Side-chain preferences of a minibinder against Hexamita inflata frataxin

A lone tryptophan, set in a β-strand, was the most distinctive residue of the site studied on frataxin from Hexamita inflata. Around it lay a sheet of mixed polar and hydrophobic side chains, addressed by a 92-residue minibinder. All structures and binding outcomes described here came from computational prediction, and none was measured experimentally.

The target sequence was: MNSHVCKCEPFTAIADKCLEEVTKYIDKKLPDAETKESHGVFAFKTDAGEFVLNRQVPEKQMWLSSPVSGPSHFDYVQNRFYEKNKKIGLSELLEKEIDQILKQ

The starting binder, which served as the first lead, was: SSEVKREAKRMLLRFLRRAKNDYIAEYLKFIFVLVSMDFGVSKRTLMERIEDAISSIERYAKRNGEDSEEVREALEVLRRLLEELREEIRRQ

Computed backbone of the complex, before any changes:
């Protein structure tokens, strides 16, 4: 057993790919937005306020703070991140809210 | 706000240097990243995230029957940070 290394690699890899995909999506949809990436966190500013997306390794979830819908916690199920209480996927929620912000 | 962020960094780093439970530590590492990144996360977002961390650690401790000193210390740090943020908002 390696006492110097956290053994969260399978989830961490999936989560980091998700962060990369969201980053690319936001760069495309909001090319002028102020953004920041740091240690499993991606944050960006919109006219509605700030979004913060991070991997939450202990829960094996992606966590989102949204100025539109508040906090959401997404489980990884069937190859996607899904919030069971709100019955919405991470990509779907972001697309909906970013489209809403852009129409204002 | 920079005084609270500076104090938060200090308290979080002191805990993290001594942390032995990686699951507990990960919640506080995330808060440390938020206060350390040069982005200007709002106090409301930061408080929301601290509250989520407290709830998650409390659930973890209850589920595992764990009442270790490390759990109590982690919660004390987070609750102190939350109170300092509440006090700062009250002064504005």
């Amino acid at each position: 057993m390696n006492s110097h290394v956290c053994k969260c690699e399978p989830f961490t890899a999936i989560a980091d790919k998700c962060l990369e995909e969201v980053t690319k999506y936001i760069d495309k949809k909001l090319p002028d937005a102020e953004t920041k990436e740091s240690h499993g966190v991606f944050a960006f500013k919109t006219d509605a306020g700030e979004f913060v997306l991070n991997r939450q390794v202990p829960e094996k979830q992606m966590w989102l703070s949204s100025p539109v819908s508040g906090p959401s916690h997404f489980d990884y199920v069937q190859n996607r991140f899904y919030e069971k209480n709100k019955k919405i996927g991470l990509s779907e929620l972001l697309e909906k809210e970013i489209d809403q912000i852009l129409k204002q | 706000s920079s005084e609270v962020k500076r104090e938060a960094k200090r308290m979080l780093l002191r805990f993290l240097r001594r942390a032995k439970n990686d699951y507990i530590a990960e919640y506080l590492k995330f808060i440390f990243v938020l206060v350390s990144m040069d982005f200007g996360v709002s106090k409301r977002t930061l408080m929301e995230r601290i509250e989520d961390a407290i709830s998650s650690i409390e659930r973890y401790a209850k589920r595992n029957g764990e009442d270790s000193e490390e759990v109590r210390e982690a919660l004390e740090v987070l609750r102190r940070l939350l109170e300092e943020l509440r006090e700062e908002i009250r002064r504005q």

The binder's second helix ran from the target's Pro58 and Glu59 toward Val41. The following loop reached the strand around target Lys36, and the third helix lay over target Glu50, Ser65 and the tryptophan, Trp63.

The first mutant carried tryptophan in place of Phe39 and glycine in place of Asp52. Phe39, in the binder's loop, had rested on target residues 34 to 36 and 43 to 45, with a backbone hydrogen bond to Lys45. Asp52, in the third helix, had touched target Trp63 and hydrogen-bonded to His73. The predicted consequence was weaker binding. The new tryptophan lost target Glu34, Phe44 and the backbone bond, while glycine only grazed Trp63. Either an oversized ring or a missing side chain could have been responsible.

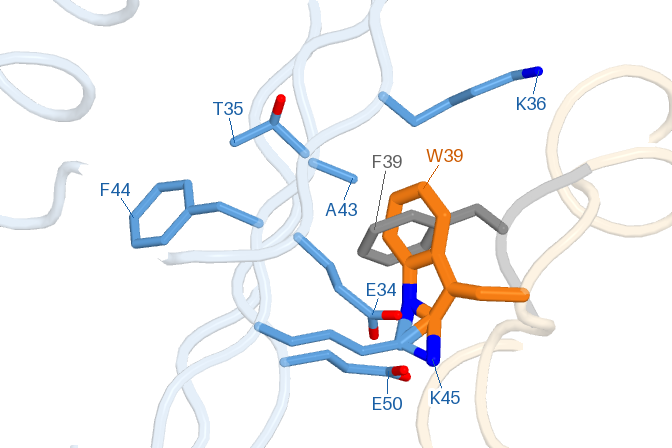
Tryptophan in place of Phe39 near target Lys36, Ala43 and Lys45, with the old side chain gray, the new one orange and target residues blue. Here and below, any dashes link polar atoms that lie close in one sampled model; only those that persist from model to model count as bonds in the text.

The next mutant placed arginine at Phe30, a second-helix residue lying on target Val41 and Asn54, and glutamate at Phe39. Swapped into the current lead, the pair impaired predicted binding. Arginine bonded to the backbone of target His39 but sat near Arg55, and glutamate approached target Glu34. Both mutations thus probably traded ring packing for repulsion between like charges.

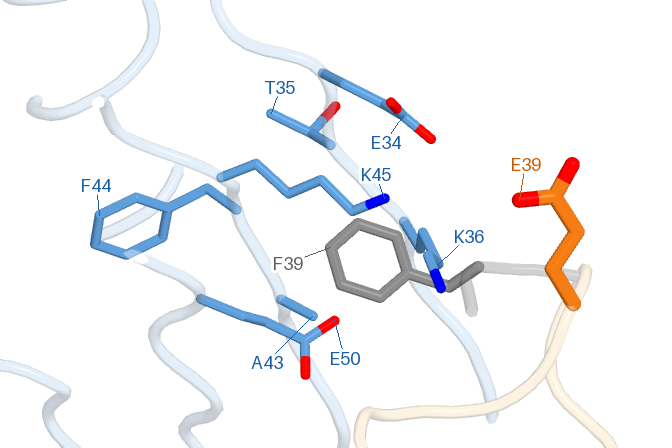
Glutamate in place of Phe39, with target Glu34, Lys36 and Lys45.

Lysine was then tried in place of Arg59, which formed a salt bridge from the third helix to target Glu59. This mutation was predicted to be neutral for binding. Lysine made no lasting contact with the target, suggesting that the bridge had contributed little, as is common for exposed ion pairs.

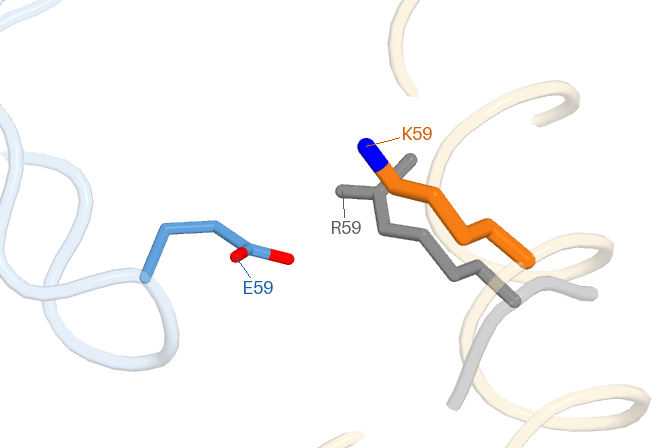
Lysine in place of Arg59, with target Glu59.

Another mutant combined glycine in place of Glu26, which lay against target Val57 and Pro58, with histidine in place of the loop's Phe39. This variant was expected to bind far worse. It could not be placed reliably on the target, so contacts offered no explanation. Glycine may have destabilized the second helix, or histidine may have been too polar for the phenylalanine's patch.

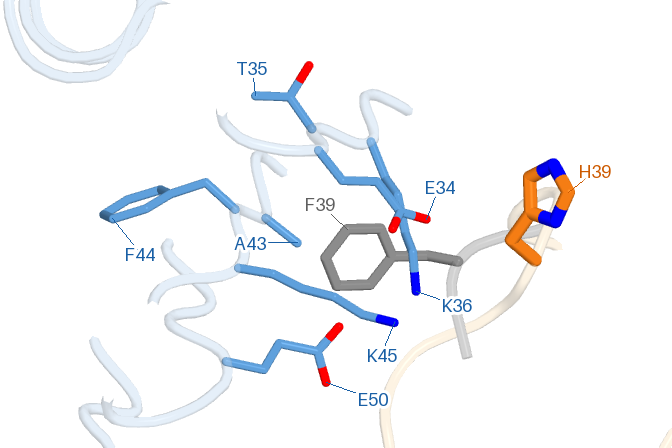
Histidine in place of Phe39, with target Thr35, Lys36, Ala43 and Phe44.

Glutamine in place of Asp38 was paired with histidine in place of Arg49. Asp38, in the loop, had only brushed target Lys36, whereas Arg49 reached from the third helix to touch Trp63 and hydrogen-bond to Asn54, Ser65 and the Val52 backbone. The prediction was for much looser binding, again without a dependable binding geometry. Position 49 was the likelier cause, since a short, rigid histidine might reproduce neither the arginine's reach nor its packing.

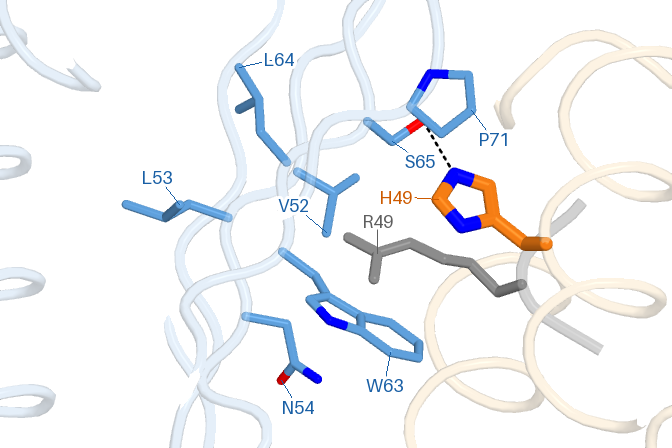
Histidine in place of Arg49, with target Val52, Asn54, Trp63 and Ser65.

Methionine was next introduced in place of both Arg49 and Asp52, the charged residues flanking target Trp63 and bonding to its neighbors. The computed consequence was stronger binding, and this mutant became the current lead. Met49 lay on target Val52, Trp63 and Ser65, and Met52 on Trp63 and His73; binder Phe30 also reached the tryptophan. Flexible, nonpolar chains probably covered the indole without the cost of stripping water from charges, although their separate contributions were unresolved.

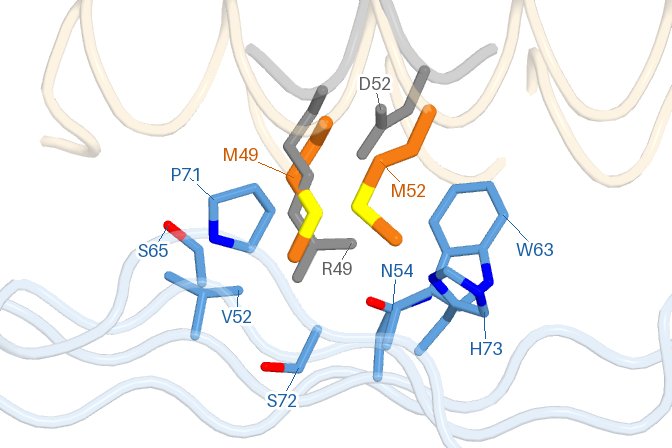
Methionines in place of Arg49 and Asp52, with target Val52, Trp63, Ser65 and His73.

Tryptophan was then put in place of both Leu34, a second-helix residue skimming target Val41 and Val52, and Ala53, a third-helix residue touching Trp63. Introduced into the current lead, these mutations severely impaired predicted binding. Both rings found their neighboring target residues, but binder Phe30 lost Val41, Asn54 and Trp63. The extra bulk seemed to displace existing packing.

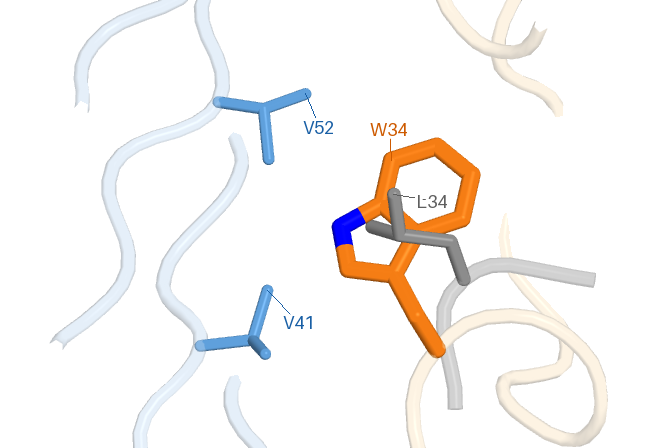
Tryptophan in place of Leu34, with target Val41 and Val52.

The same positions, Leu34 by the target valines and Ala53 by Trp63, next received methionines. These were predicted to be highly detrimental. Met34 still only skimmed the valines, and Met53 touched Trp63, from which binder Phe30 withdrew. Taken with the tryptophan pair, this suggested that position 53 had little spare room, though loss of the leucine could also have mattered.

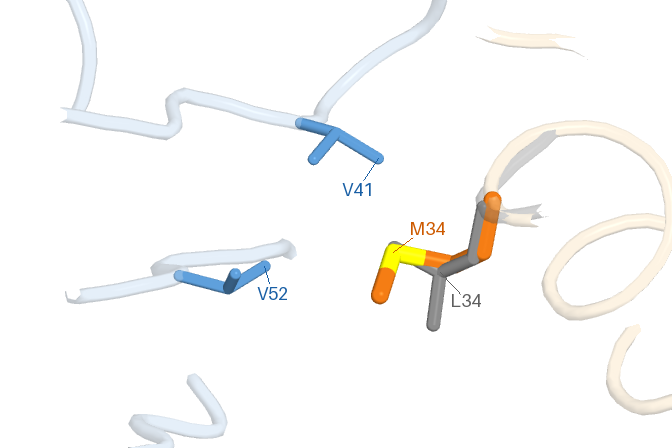
Methionine in place of Leu34, with target Val41 and Val52.

A further mutant had arginine in place of Tyr27 and proline in place of Ser42. From the second helix, Tyr27 had covered target Gln56, Pro58, Glu59 and Trp63 and hydrogen-bonded to Glu59. Ser42, in the loop, had bonded to target Glu50 through backbone and side chain. The variant bound far worse in the prediction. Arginine formed a salt bridge with Glu59 but lost Gln56 and Trp63. Proline, which cannot donate hydrogen bonds, merely touched Glu50, and binder Thr45 lost its bond there too. The new ion pair apparently could not repay these losses.

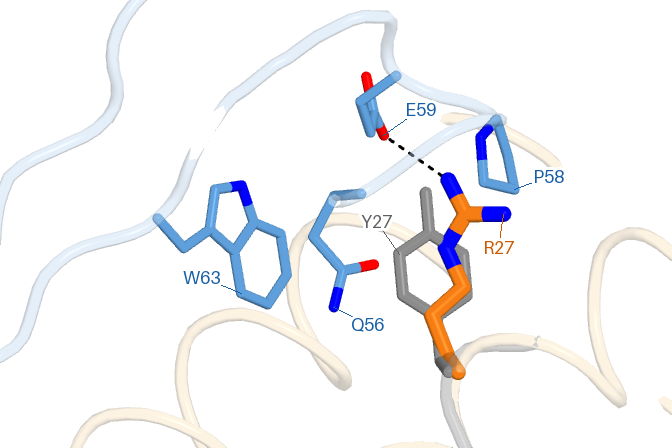
Arginine in place of Tyr27, with target Gln56, Pro58, Glu59 and Trp63.

Tyrosine in place of Phe30 was tested with phenylalanine in place of Glu48. Phe30 now contacted target Val41, Asn54, Gln56 and Trp63, while Glu48, in the third helix, bonded to Ser65 and touched Pro71. Binding was judged probably looser than in the current lead. Tyrosine hydrogen-bonded to target Arg55 but left Val41, Asn54 and Trp63, and Phe48 lay on Gly70 and Pro71 without the serine bond. The hydroxyl may have drawn the ring out of its seat.

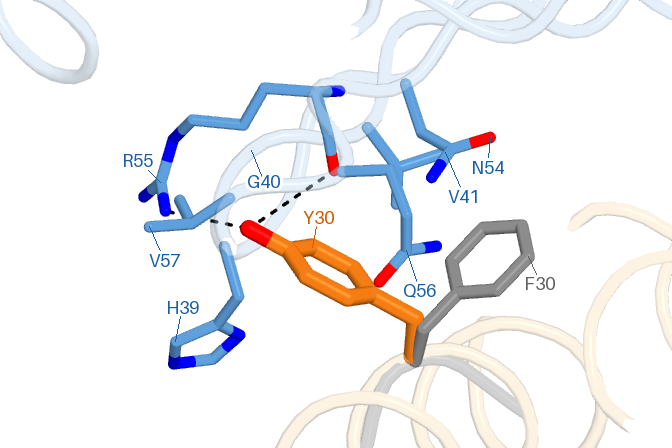
Tyrosine in place of Phe30, with target Val41, Asn54, Arg55 and Gln56.

The following mutant carried phenylalanine in place of Tyr23, which lay on target Pro58 and bonded to its backbone, and tryptophan in place of Phe30, beside target Asn54 and Trp63. The modelled consequence was weakened binding. Phe23 kept the packing but lacked the bonding hydroxyl. Trp30 retained Asn54 and Trp63, yet binder Met49 lost Trp63, suggesting that the larger ring crowded it.

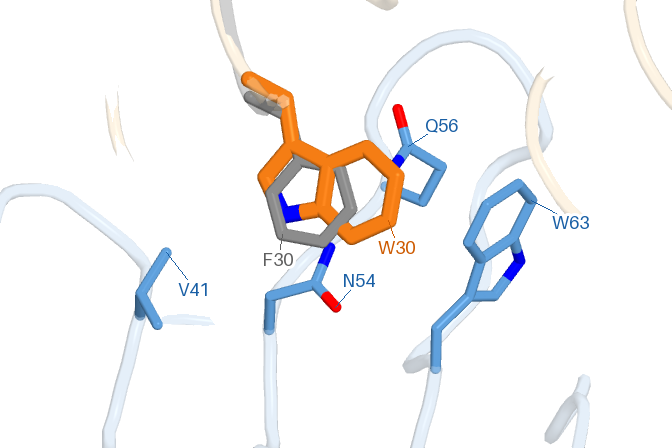
Tryptophan in place of Phe30, with target Val41, Asn54, Gln56 and Trp63.

Tryptophan in place of Phe30 was also combined with valine in place of Arg44, a third-helix residue loosely bordering target Glu50 and Ser65 to Pro67. In the current lead, these changes reduced predicted binding. Valine made no stable target contact. Trp30 hydrogen-bonded to target Asn54, but binder Met49 again left Trp63. The recurrence pointed toward the tryptophan, without isolating it.

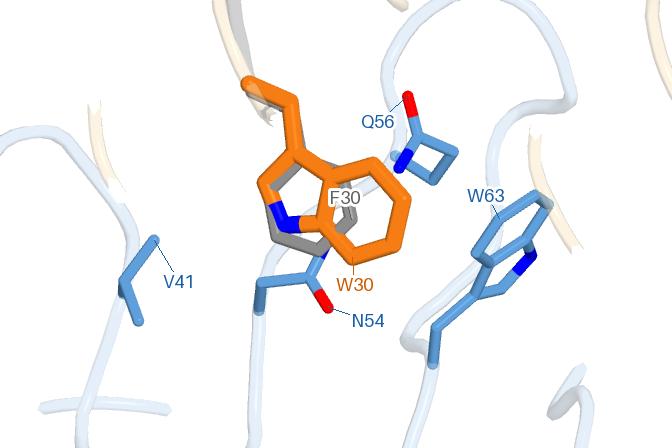
Tryptophan in place of Phe30, from the mutant with Val44, near target Asn54 and Trp63.

Aspartate in place of Glu26, which touched target Pro58, was then paired with proline in place of Gly40, a loop residue scarcely reaching target Glu50. The pair was predicted to be beneficial, and it was retained in the current lead. Aspartate kept Pro58 and proline met target Glu34. Binder Leu34 and Met37 gained contacts with target Val52 and Glu37, respectively, although Tyr27 and Phe30 lost some packing. Proline may have stiffened the loop in a suitable shape, but neither mutation was tested alone.

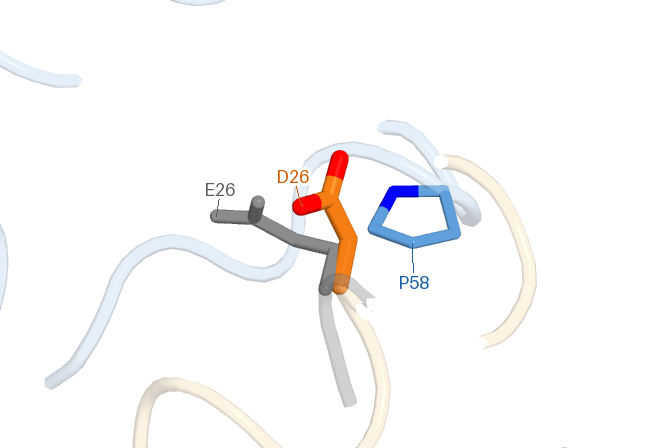
Aspartate in place of Glu26, with target Pro58.

Proline was next tried alone in place of Phe30, which still lay on target Asn54, Gln56 and Trp63. This variant was computed to bind better and became the current lead. Proline touched only Asn54, and no contacts were gained elsewhere, so the contacts did not explain the result. A compact residue, or a bend in the helix, may have let the binder settle more comfortably, consistent with the poorer showing of mutants bearing arginine, tyrosine or tryptophan here.

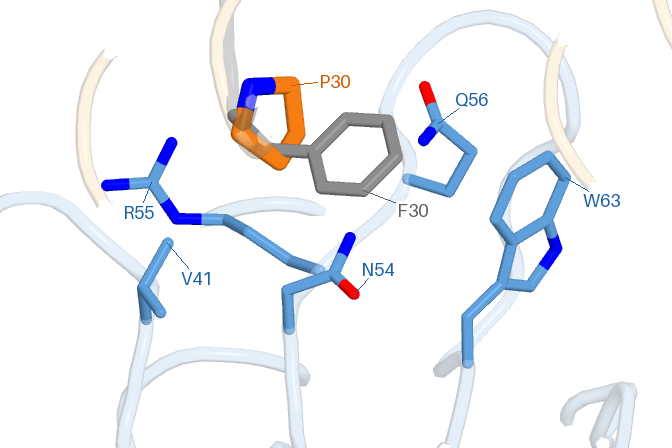
Proline in place of Phe30, with target Asn54, Gln56 and Trp63.

Methionine was then placed at Glu48, which bonded to target Ser65 and lay on Gly70 and Pro71. Predicted binding was probably indistinguishable from that of the current lead, which was kept. Methionine rested against the same residues, so packing apparently compensated for the hydrogen bond.

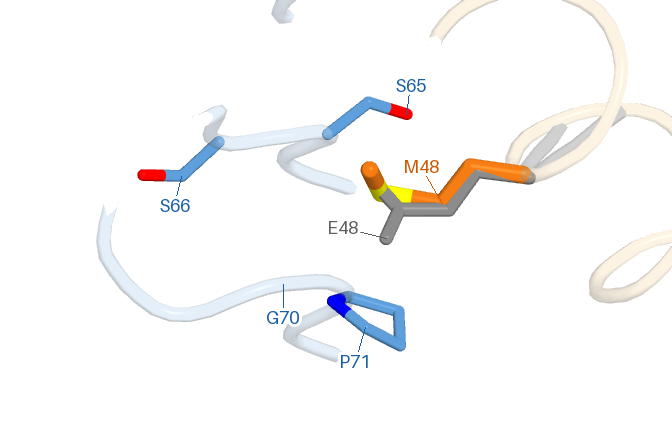
Methionine in place of Glu48, with target Ser65, Gly70 and Pro71.

Leucine in place of Val33 was combined with proline in place of Thr45. Val33, in the second helix, had touched target Ser38, His39 and Val41, and Thr45 had bonded to Glu50. The expected consequence was preserved binding, and the lead stood. Leucine lost Ser38, and proline exchanged Glu50 for target Val52. Binder Arg44 gained a salt bridge to Glu50 and a hydrogen bond to Ser65, perhaps offsetting the losses.

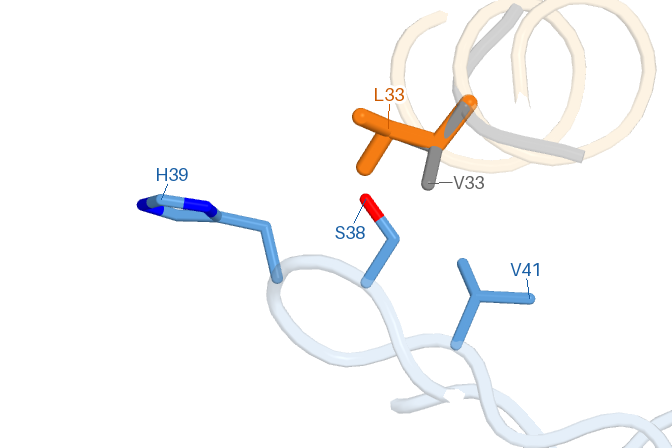
Leucine in place of Val33, with target Ser38, His39 and Val41.

The best design therefore carried Asp26, Pro30, Pro40, Met49 and Met52. It was predicted to bind far better than the starting binder, with a confidently modelled interface.

Its sequence was: SSEVKREAKRMLLRFLRRAKNDYIADYLKPIFVLVSMDFPVSKRTLMEMIEMAISSIERYAKRNGEDSEEVREALEVLRRLLEELREEIRRQ

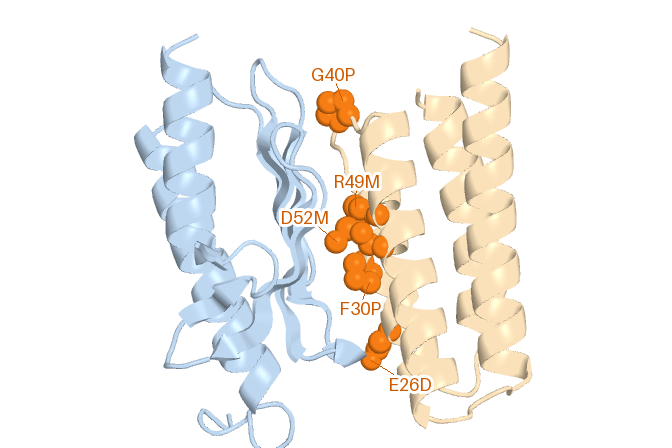
The final complex, with the target pale blue, the binder pale orange and the side chains differing from the start as orange spheres.

Overall, the predictions favored flexible, nonpolar side chains at binder positions 49 and 52, over target Val52, Trp63 and His73, with a compact proline at position 30 beside target Asn54. They also favored Asp26 and Pro40 as a pair. The interface further rested on binder Phe39 against the strands bearing target Lys36 and Ala43, Tyr23 and Tyr27 at target Pro58 and Glu59, and hydrogen bonding from Ser42 to target Glu50, although these were altered only alongside other positions. Binder positions 48 and 59 tolerated the replacements tried. The changes to avoid, all inferred from paired mutations, were added bulk at positions 30, 34 and 53, histidine at 49, glycine at 26 or 52, replacement of Phe39, and charges placed beside like charges on the target.